Nanobody substitutions against LppV

The target is lipoprotein LppV from Mycobacteriaceae: MTTTRALAALLATAALVIAGCNGGGGADGASGAGQDKPESPITNEDVPAMDIADLPDIEATRAQMIDLIERVRGEVSRLVPASAPWEWRREESRAGCERNGRQGVALYFAKLTSPHSFTDQEWNLALPAVQRLAAEAGLTSDTAMQNSAGAHDVRFTSDDGRELMFGSIEASLITGTIACRLSPGDKTP

The starting nanobody, numbered sequentially rather than by an antibody scheme, is: QVQLQESGGGLVQPGGSLRLSCAASGFFFYGYDMRWYRQAPGEEREFVAFINENGIIINYADSVKGRFTISRDNGKNTLYLQMNSLKPEDTAVYFCVAQDDLYTLSWGQGTQVTVSS

In silico complex, binder last:
Amino acid sequence: MTTTRALAALLATAALVIAGCNGGGGADGASGAGQDKPESPITNEDVPAMDIADLPDIEATRAQMIDLIERVRGEVSRLVPASAPWEWRREESRAGCERNGRQGVALYFAKLTSPHSFTDQEWNLALPAVQRLAAEAGLTSDTAMQNSAGAHDVRFTSDDGRELMFGSIEASLITGTIACRLSPGDKTP
Amino acid sequence: QVQLQESGGGLVQPGGSLRLSCAASGFFFYGYDMRWYRQAPGEEREFVAFINENGIIINYADSVKGRFTISRDNGKNTLYLQMNSLKPEDTAVYFCVAQDDLYTLSWGQGTQVTVSS
Repeated sequence: MTTTRALAALLATAALVIAGCNGGGGADGASGAGQDKPESPITNEDVPAMDIADLPDIEATRAQMIDLIERVRGEVSRLVPASAPWEWRREESRAGCERNGRQGVALYFAKLTSPHSFTDQEWNLALPAVQRLAAEAGLTSDTAMQNSAGAHDVRFTSDDGRELMFGSIEASLITGTIACRLSPGDKTP
Repeated sequence: QVQLQESGGGLVQPGGSLRLSCAASGFFFYGYDMRWYRQAPGEEREFVAFINENGIIINYADSVKGRFTISRDNGKNTLYLQMNSLKPEDTAVYFCVAQDDLYTLSWGQGTQVTVSS
């Protein structure tokens, strides 16, 4: 199976489903009136909810998230063997940020992709396992970004600014972000 | 299937501002590099701005640098173009464009921006 097909499958998905959120009242921002979802942690000024000086630094948090992503890949591959193998695509990226008067770093993970499009049965089997792994890692809030037959895309987030994304449309994707954290040894106020 | 819907165009006087939005669905928006293009009547489509999938790498056409700002909100599947200090030569149909790793471009239907007295 070529990695080219995984990328092509990412292109070919046609599902407009804002999963079962009742986005009542989120009328502003992008002029959208009915589909109010939490912002990505990286753009949300209220996240992390605590002083970043009290959180693990970006490298420690990166290690935690890589472990989570690899555990998700492993368990999803076990439950849905047709999804293996998964391949990292694109590059991990970092951006400067400021929080609580402190300079920090935000991080976007590379994309872990599979060319396999999950059936709804496969999705219903895999999703609870991913939810459990995310919750064990402290990502206890979830939002379905897309949820219709053959098109599923879910975010798991924590108040400390970690985010895991898991989805299947024409292909499947595991990735995540880390909102602003300090660099190791960077303690400037 | 990639769906892109632009909004926010309209008629504005020189020196004015507009904010364009592009609502995206049917794909993993946060995995795509995004662009704005524009096309004036009788002319070729012209690059305006680029933003990579996570919003860290941003490029502008020289004609709009310092006046236009591209941004995205991956949690809302929305691309934006803030246009300030508008000039008559900015009059065009503006297109939201998604690019995948295979160089496939997906185009919105466009929104008209008209800058005139």

Every structure and binding outcome here is a computed prediction, with no measurement behind it.

Binder Ile56, in CDR2, rests against target Ser93, Ala95 and Tyr108. Is I56L affinity-enhancing, affinity-reducing or neutral? It is predicted to enhance affinity, and this mutant becomes the parent, the design on which further substitutions are made. The pose shifts, and Leu56 keeps Ala95 and Tyr108 while leaving Ser93. Branching farther from the backbone may suit this small hydrophobic patch.

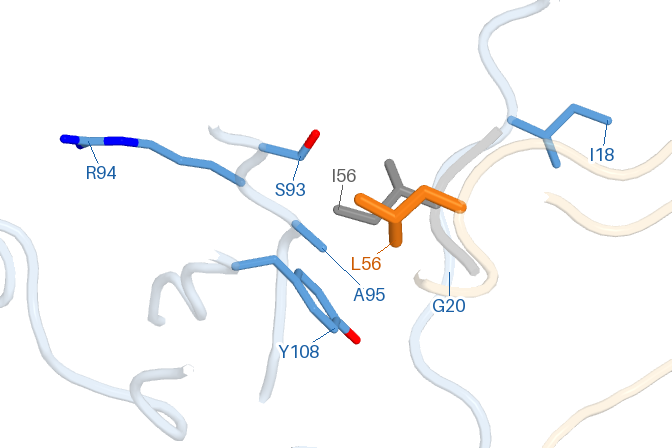
I56L is shown with target Ser93, Ala95 and Tyr108, the old side chain in gray, the new in orange and the target's residues in blue. These views use one predicted model apiece and draw its polar contacts as dashes; only those that persist from model to model count as bonds in the text.

In CDR1, Tyr30 hydrogen-bonds to target Asp153 and lies against Met165, Leu173 and Thr175. Binder Ile58 has no lasting contact, and Asp101 now only grazes target Leu7. Would Y30V/I58K/D101L be a step backward? Yes, predicted binding worsens greatly, and the parent stays. No reliable pose emerges. Valine may be too small to replace the tyrosine ring, but the three substitutions cannot be separated.

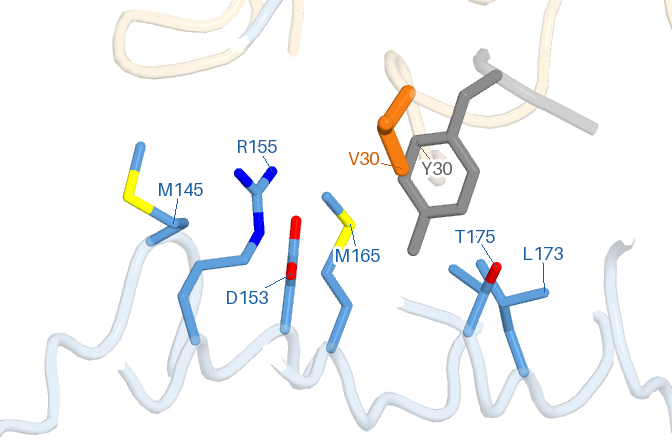
Y30V is shown with target Asp153, Met165, Leu173 and Thr175.

Gln99, in CDR3, makes no consistent contact with LppV. Does Q99L favour binding or disfavour it? Neither, the prediction suggests, so the parent is kept. Although the pose moves, Leu99 also finds no partner, which probably explains the indifference.

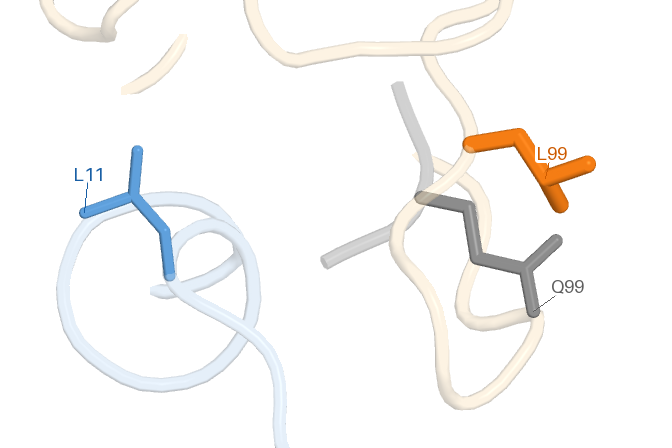
Q99L is shown with target Leu11.

The backbone of CDR1 Gly26 hydrogen-bonds to target Gln146. Relative to the parent, is G26L a tighter or a looser binder? Much looser, as modelled, and it is dropped. The mutant cannot be placed with confidence. The loop may need a backbone shape that glycine adopts more easily than leucine.

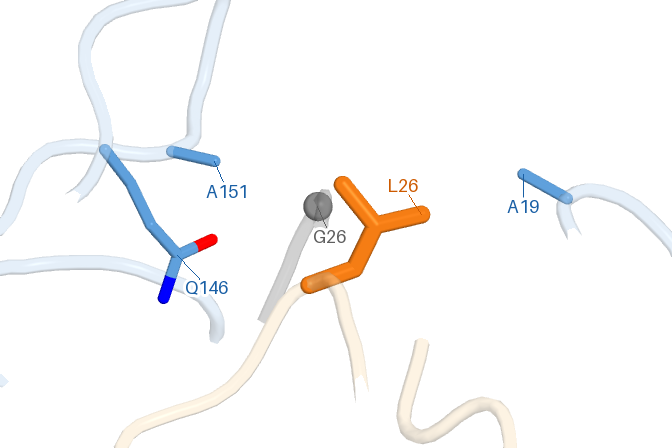
G26L is shown with target Gln146 and Ala151.

CDR2 Glu53 forms salt bridges with target Arg90 and Lys111, while CDR3 Tyr103 has no regular partner. Is E53D/Y103G a stronger binder than the parent? Yes, it is predicted to be stronger, and both substitutions carry forward. Asp53 keeps both bridges in a shifted pose. A shorter acid may give up less freedom on binding, but the contacts do not explain the gain, and Gly103 could contribute.

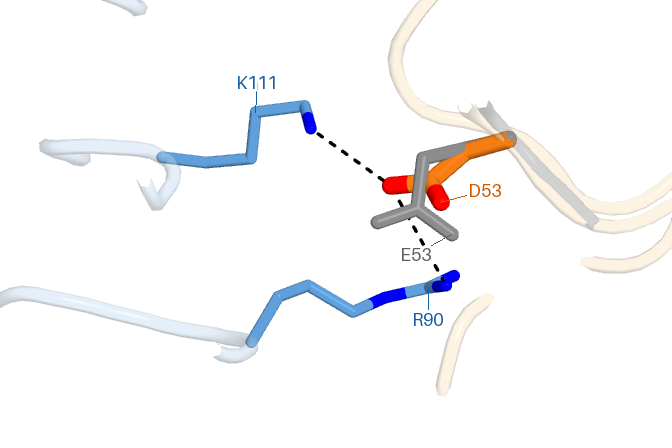
E53D is shown with target Arg90 and Lys111, the old binder overlaid on the new pose.

CDR1 Gly31 makes a backbone hydrogen bond to target Arg90. Does G31Q enhance affinity, reduce it or leave it alone? It reduces predicted affinity and is not kept. Gln31 reaches target Lys111 and Leu173, but the bond to Arg90 disappears. The long side chain may push the loop out of position.

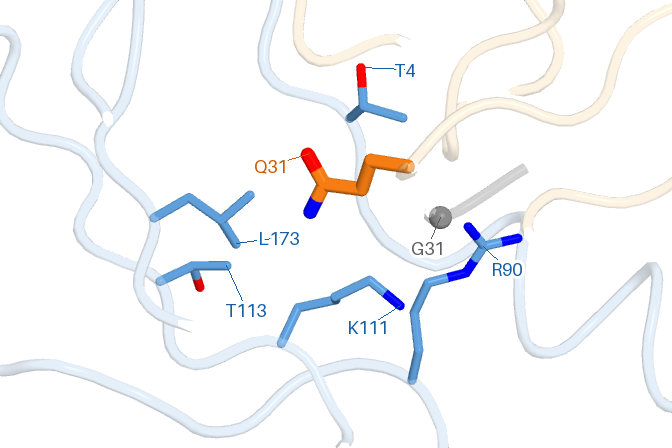
G31Q is shown with target Arg90, Lys111 and Leu173.

Binder Tyr30 bonds to target Asp153 amid Met145, Met165, Leu173 and Thr175. CDR2 Asn54 hydrogen-bonds to target Ser93 and leans on Tyr108. Would Y30W/N54F set the binder back? Yes, modelled binding worsens, and the parent stands. Trp30 keeps the tyrosine's contacts, whereas Phe54 touches target Tyr108, Lys111 and Thr177 but loses Ser93. That missing hydrogen bond is a plausible cost, though neither substitution is tested alone.

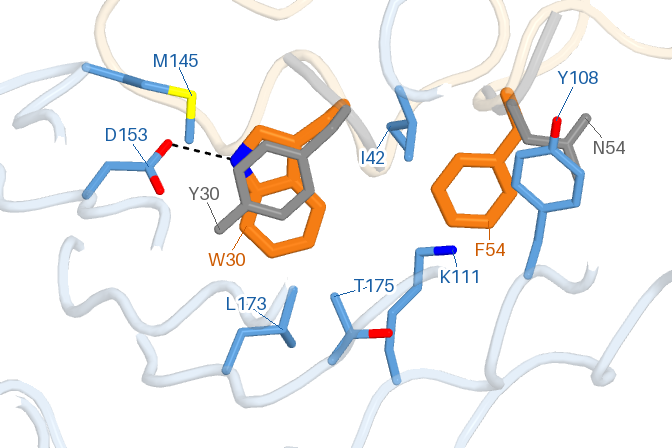
Y30W/N54F is shown with target Tyr108, Lys111, Asp153 and Leu173.

CDR1 Phe27 bonds through its backbone to target Gln146, and binder Leu56 sits against target Ala95 and Tyr108. Does F27Y/L56I favour binding or disfavour it? It strongly disfavours predicted binding and is discarded. There is no trustworthy pose to interpret. Undoing the earlier gain at position 56 probably costs something, but the added hydroxyl at 27 may matter too.

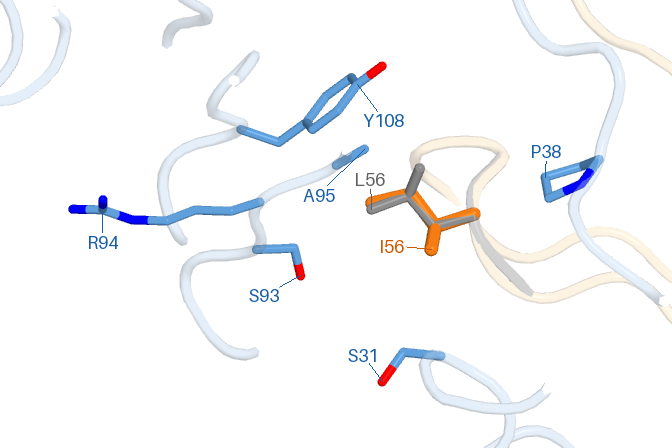
L56I is shown with target Ser93, Ala95 and Tyr108, the mutant overlaid on the parent's pose.

CDR1 Phe28 covers target Asp153 and most of the stretch from Gly167 to Leu173, while binder Gly31 bonds to target Arg90. Is F28I/G31A tighter or looser than the parent? Tighter, by prediction, and it becomes the parent. Ile28 nestles against target Gly167, Ile169 and Leu173 and gains a backbone hydrogen bond to Glu170. Ala31 preserves the Arg90 bond that glutamine lost. Binder Tyr32 now also bonds to Glu170, though Tyr30 slips off target Asp153. Together the substitutions seem to seat CDR1 better against the Glu170 loop.

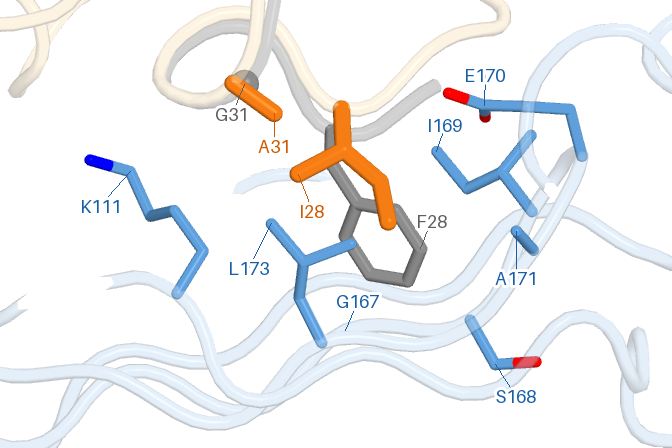
F28I/G31A is shown with target Lys111, Ile169, Glu170 and Leu173.

Binder Asp53 pairs with target Arg90 and Lys111, while its CDR2 neighbours Phe50 and Ile58 have no stable contacts. Does F50H/D53S/I58F bind more strongly than the parent? No, it is computed to be weaker and is set aside. Ser53 offers a hydrogen bond to Arg90, His50 stays unengaged, and Phe58 merely brushes target Ile18. Losing the charge beside two basic residues is the likeliest cause, though it is not isolated.

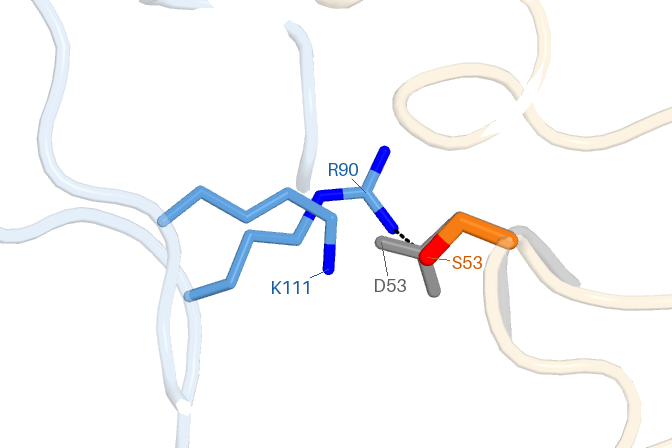
D53S is shown with target Arg90 and Lys111, the old binder overlaid on the new pose.

Binder Ile28 holds the target's Glu170 loop, Asp101 in this parent forms a salt bridge with target Arg90, and CDR2 Ile57 has no steady partner. Is I28W/I57V/D101Y affinity-enhancing, affinity-reducing or neutral? Sharply affinity-reducing, in the model, so the parent remains. Trp28 reaches target Asp153 and Ser168 but loses the backbone bond to Glu170, and binder Tyr32 no longer packs there. Neither Val57 nor Tyr101 engages the target. Both the bulk at 28 and the lost salt bridge could be responsible.

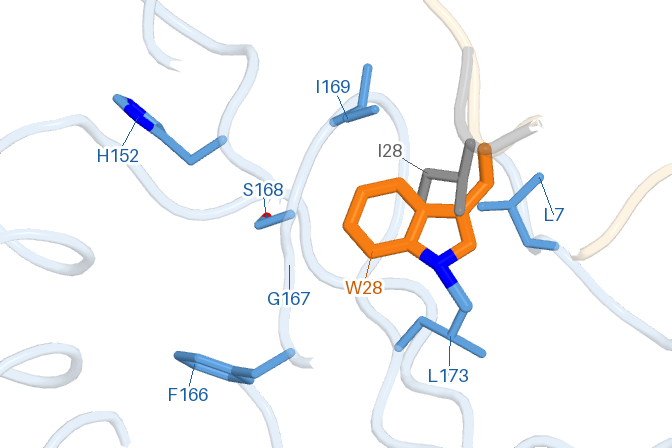
I28W is shown with target Gly167, Ser168, Ile169 and Leu173, the old binder overlaid on the new pose.

Binder Tyr30 now lies on target Met165, Leu173 and Thr175, while CDR3 Gln99 and Leu102 make no lasting contact. Would Y30W/Q99E/L102S be a step backward? No, it is a predicted step forward, and all three substitutions join the parent. Trp30 adds target Lys111 and Phe166 and hydrogen-bonds to Asp153, and binder Ile28 picks up target Ser168. The larger ring plausibly fills this surface while supplying a hydrogen-bond donor. Yet Y30W also appeared in a losing mutant, so its value may depend on context, and the CDR3 changes may share the credit.

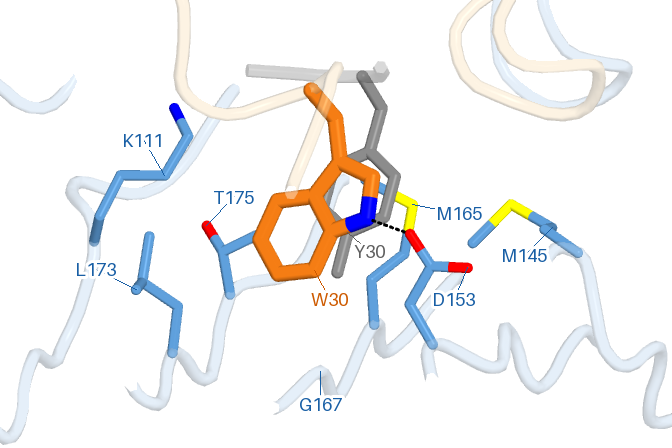
Y30W is shown with target Lys111, Asp153, Met165 and Leu173.

Binder Asn54 bonds to target Ser93 and rests on Tyr108, while CDR3 Asp100 has no regular contact. Does N54G/D100R favour binding or disfavour it? It disfavours modelled binding and is not adopted. Gly54 loses Ser93 and scarcely reaches Tyr108, and Arg100 finds no partner, although binder Leu56 gains target Arg94. Removing the asparagine side chain probably hurts, and the charge reversal may act indirectly.

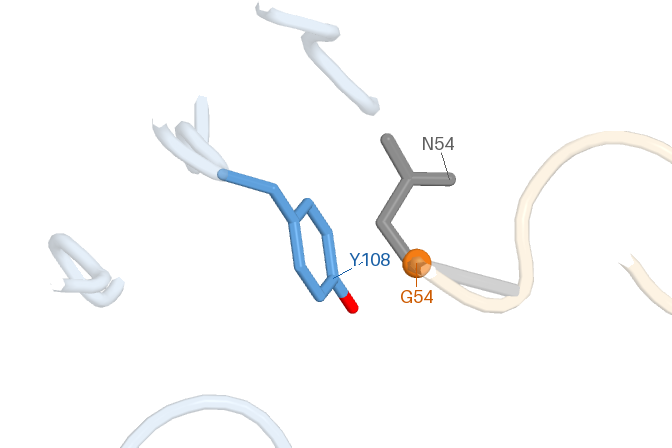
N54G is shown with target Tyr108, the old binder overlaid on the new pose.

Binder Asn54 still meets target Ser93 and Tyr108, and binder Ile57 remains unengaged. Is N54E/I57L a tighter or a looser binder than the parent? Far looser, by prediction, and it is rejected. Glu54 keeps both contacts and even adds a salt bridge to target Lys111, while Leu57 makes no stable contact. In the shifted pose, however, binder Trp30 and Ala31 lose their hydrogen bonds to target Asp153 and Arg90. A local gain seems to come at CDR1's expense.

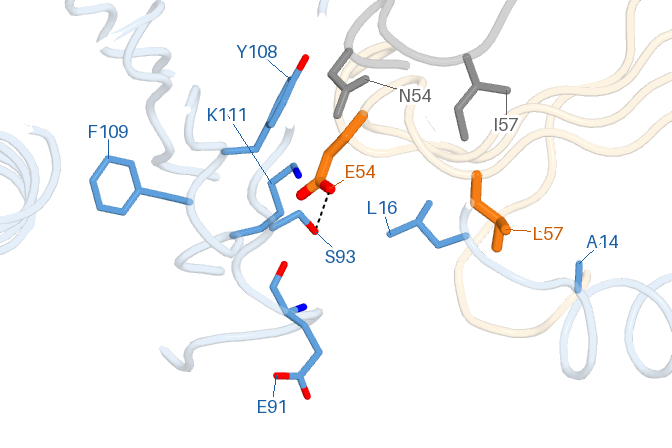
N54E/I57L is shown with target Ser93, Tyr108 and Lys111.

Binder Asp53 and Asp101 both pair with target Arg90, and Asp53 also with Lys111, whereas binder Ile57 has no partner. Is D53M/I57L/D101A stronger than the parent? No, it is predicted to be much weaker, and the parent is retained. No dependable pose is found. Stripping two acids from around Arg90 is a reasonable explanation, but their separate effects are unknown.

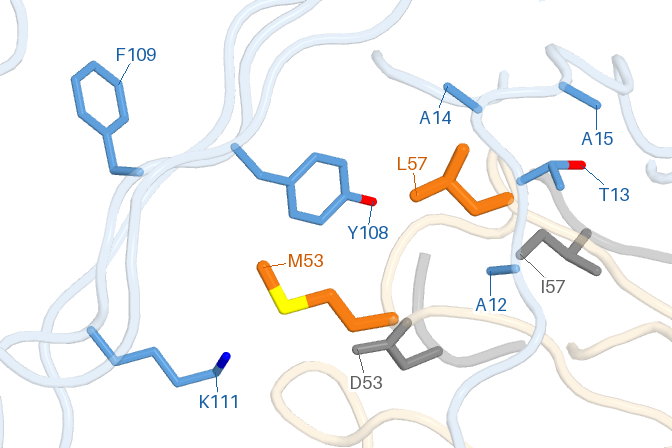
D53M/I57L is shown with target Tyr108, Phe109 and Lys111.

Binder Gly26 still makes its backbone bond to target Gln146. Does G26I enhance affinity, reduce it or prove neutral? It greatly reduces computed affinity and is dropped. Ile26 keeps that bond, but the pose moves: binder Ile28 and Ala31 lose their backbone bonds to target Glu170 and Arg90, and Trp30 leaves target Phe166. Taken with G26L, this suggests that bulk here disturbs the seating of CDR1 as a whole.

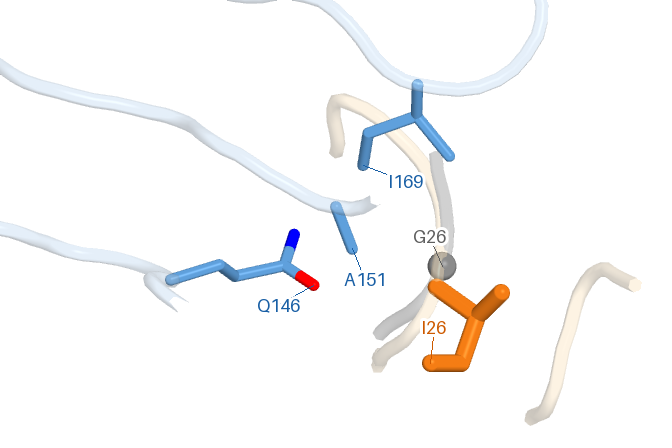
G26I is shown with target Gln146, Ala151 and Ile169, the old binder overlaid on the new pose.

CDR1 Tyr32 lies against target Glu170 and hydrogen-bonds to it, while binder Ile57 makes no consistent contact. Would Y32R/I57L be a step backward? No, the prediction is more like standing still, and the parent is unchanged. Arg32 forms a salt bridge with Glu170, and Leu57 skims target Val17 and Cys21, but binder Asp101 loses its bridge to target Arg90. The gain and loss may roughly cancel.

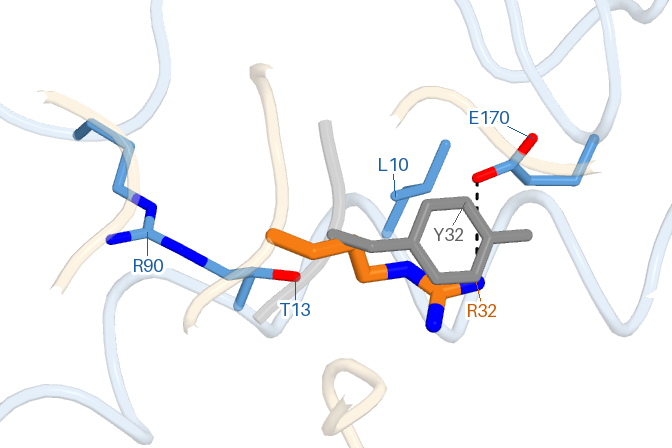
Y32R is shown with target Arg90 and Glu170.

Binder Ile28 fits against target Gly167 through Glu170 and Leu173, with a backbone bond to Glu170. Does I28R favour binding or disfavour it? It heavily disfavours predicted binding and is not kept. The pose is too uncertain to read, but a long, charged side chain probably suits the nonpolar surface of target Ile169 and Leu173 poorly, despite the acid nearby.

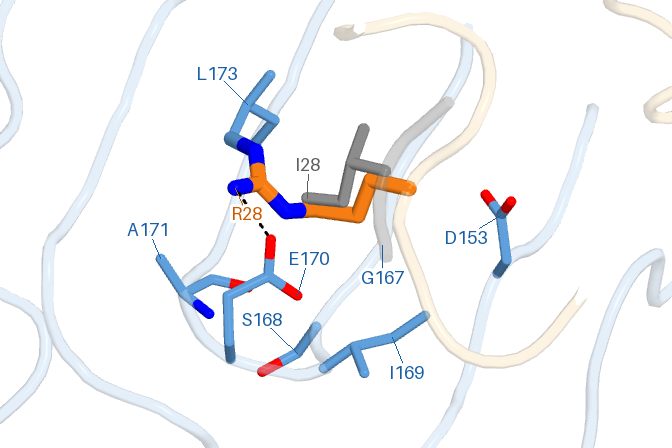
I28R is shown with target Asp153, Ile169, Glu170 and Leu173.

The best design overall carries F28I/Y30W/G31A/E53D/I56L/Q99E/L102S/Y103G. It has a confidently modelled interface and is predicted to bind far better than the starting nanobody. Its sequence is: QVQLQESGGGLVQPGGSLRLSCAASGFIFWAYDMRWYRQAPGEEREFVAFINDNGLIINYADSVKGRFTISRDNGKNTLYLQMNSLKPEDTAVYFCVAEDDSGTLSWGQGTQVTVSS

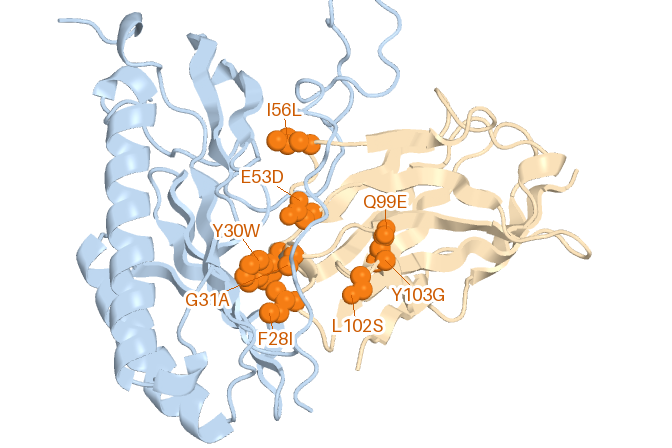
The whole final complex is shown with the target in pale blue, the binder in pale orange and the side chains that differ from the start as orange spheres.

Against LppV, the predictions favour an interface carried mainly by CDR1 and CDR2. In CDR1 they favour glycine at 26, whose backbone joins that of Phe27 in bonding to target Gln146, and a medium-sized hydrophobic residue such as isoleucine at 28, against target Ile169 and Leu173. Position 30 appears to want a large aromatic that covers target Met165 and Leu173 and can bond to Asp153. A small residue at 31 preserves the backbone bond to target Arg90, and either tyrosine or arginine at 32 can engage target Glu170.

The predictions also favour acids facing target Arg90 and Lys111. Binder Asp53 reaches both, while Asp33, which is never varied, and Asp101, whose bridge comes and goes, pair with Arg90. Asparagine at 54 and leucine at 56 suit the target patch of Ser93, Ala95 and Tyr108. Several of these preferences rest on combined substitutions and are correspondingly tentative. The modelled results argue against bulk at 26, a long side chain at 31, arginine or tryptophan at 28, a small residue at 30, loss of the acid at 53 and replacement of Asn54, and against any new contact that costs CDR1 its backbone hydrogen bonds to the target.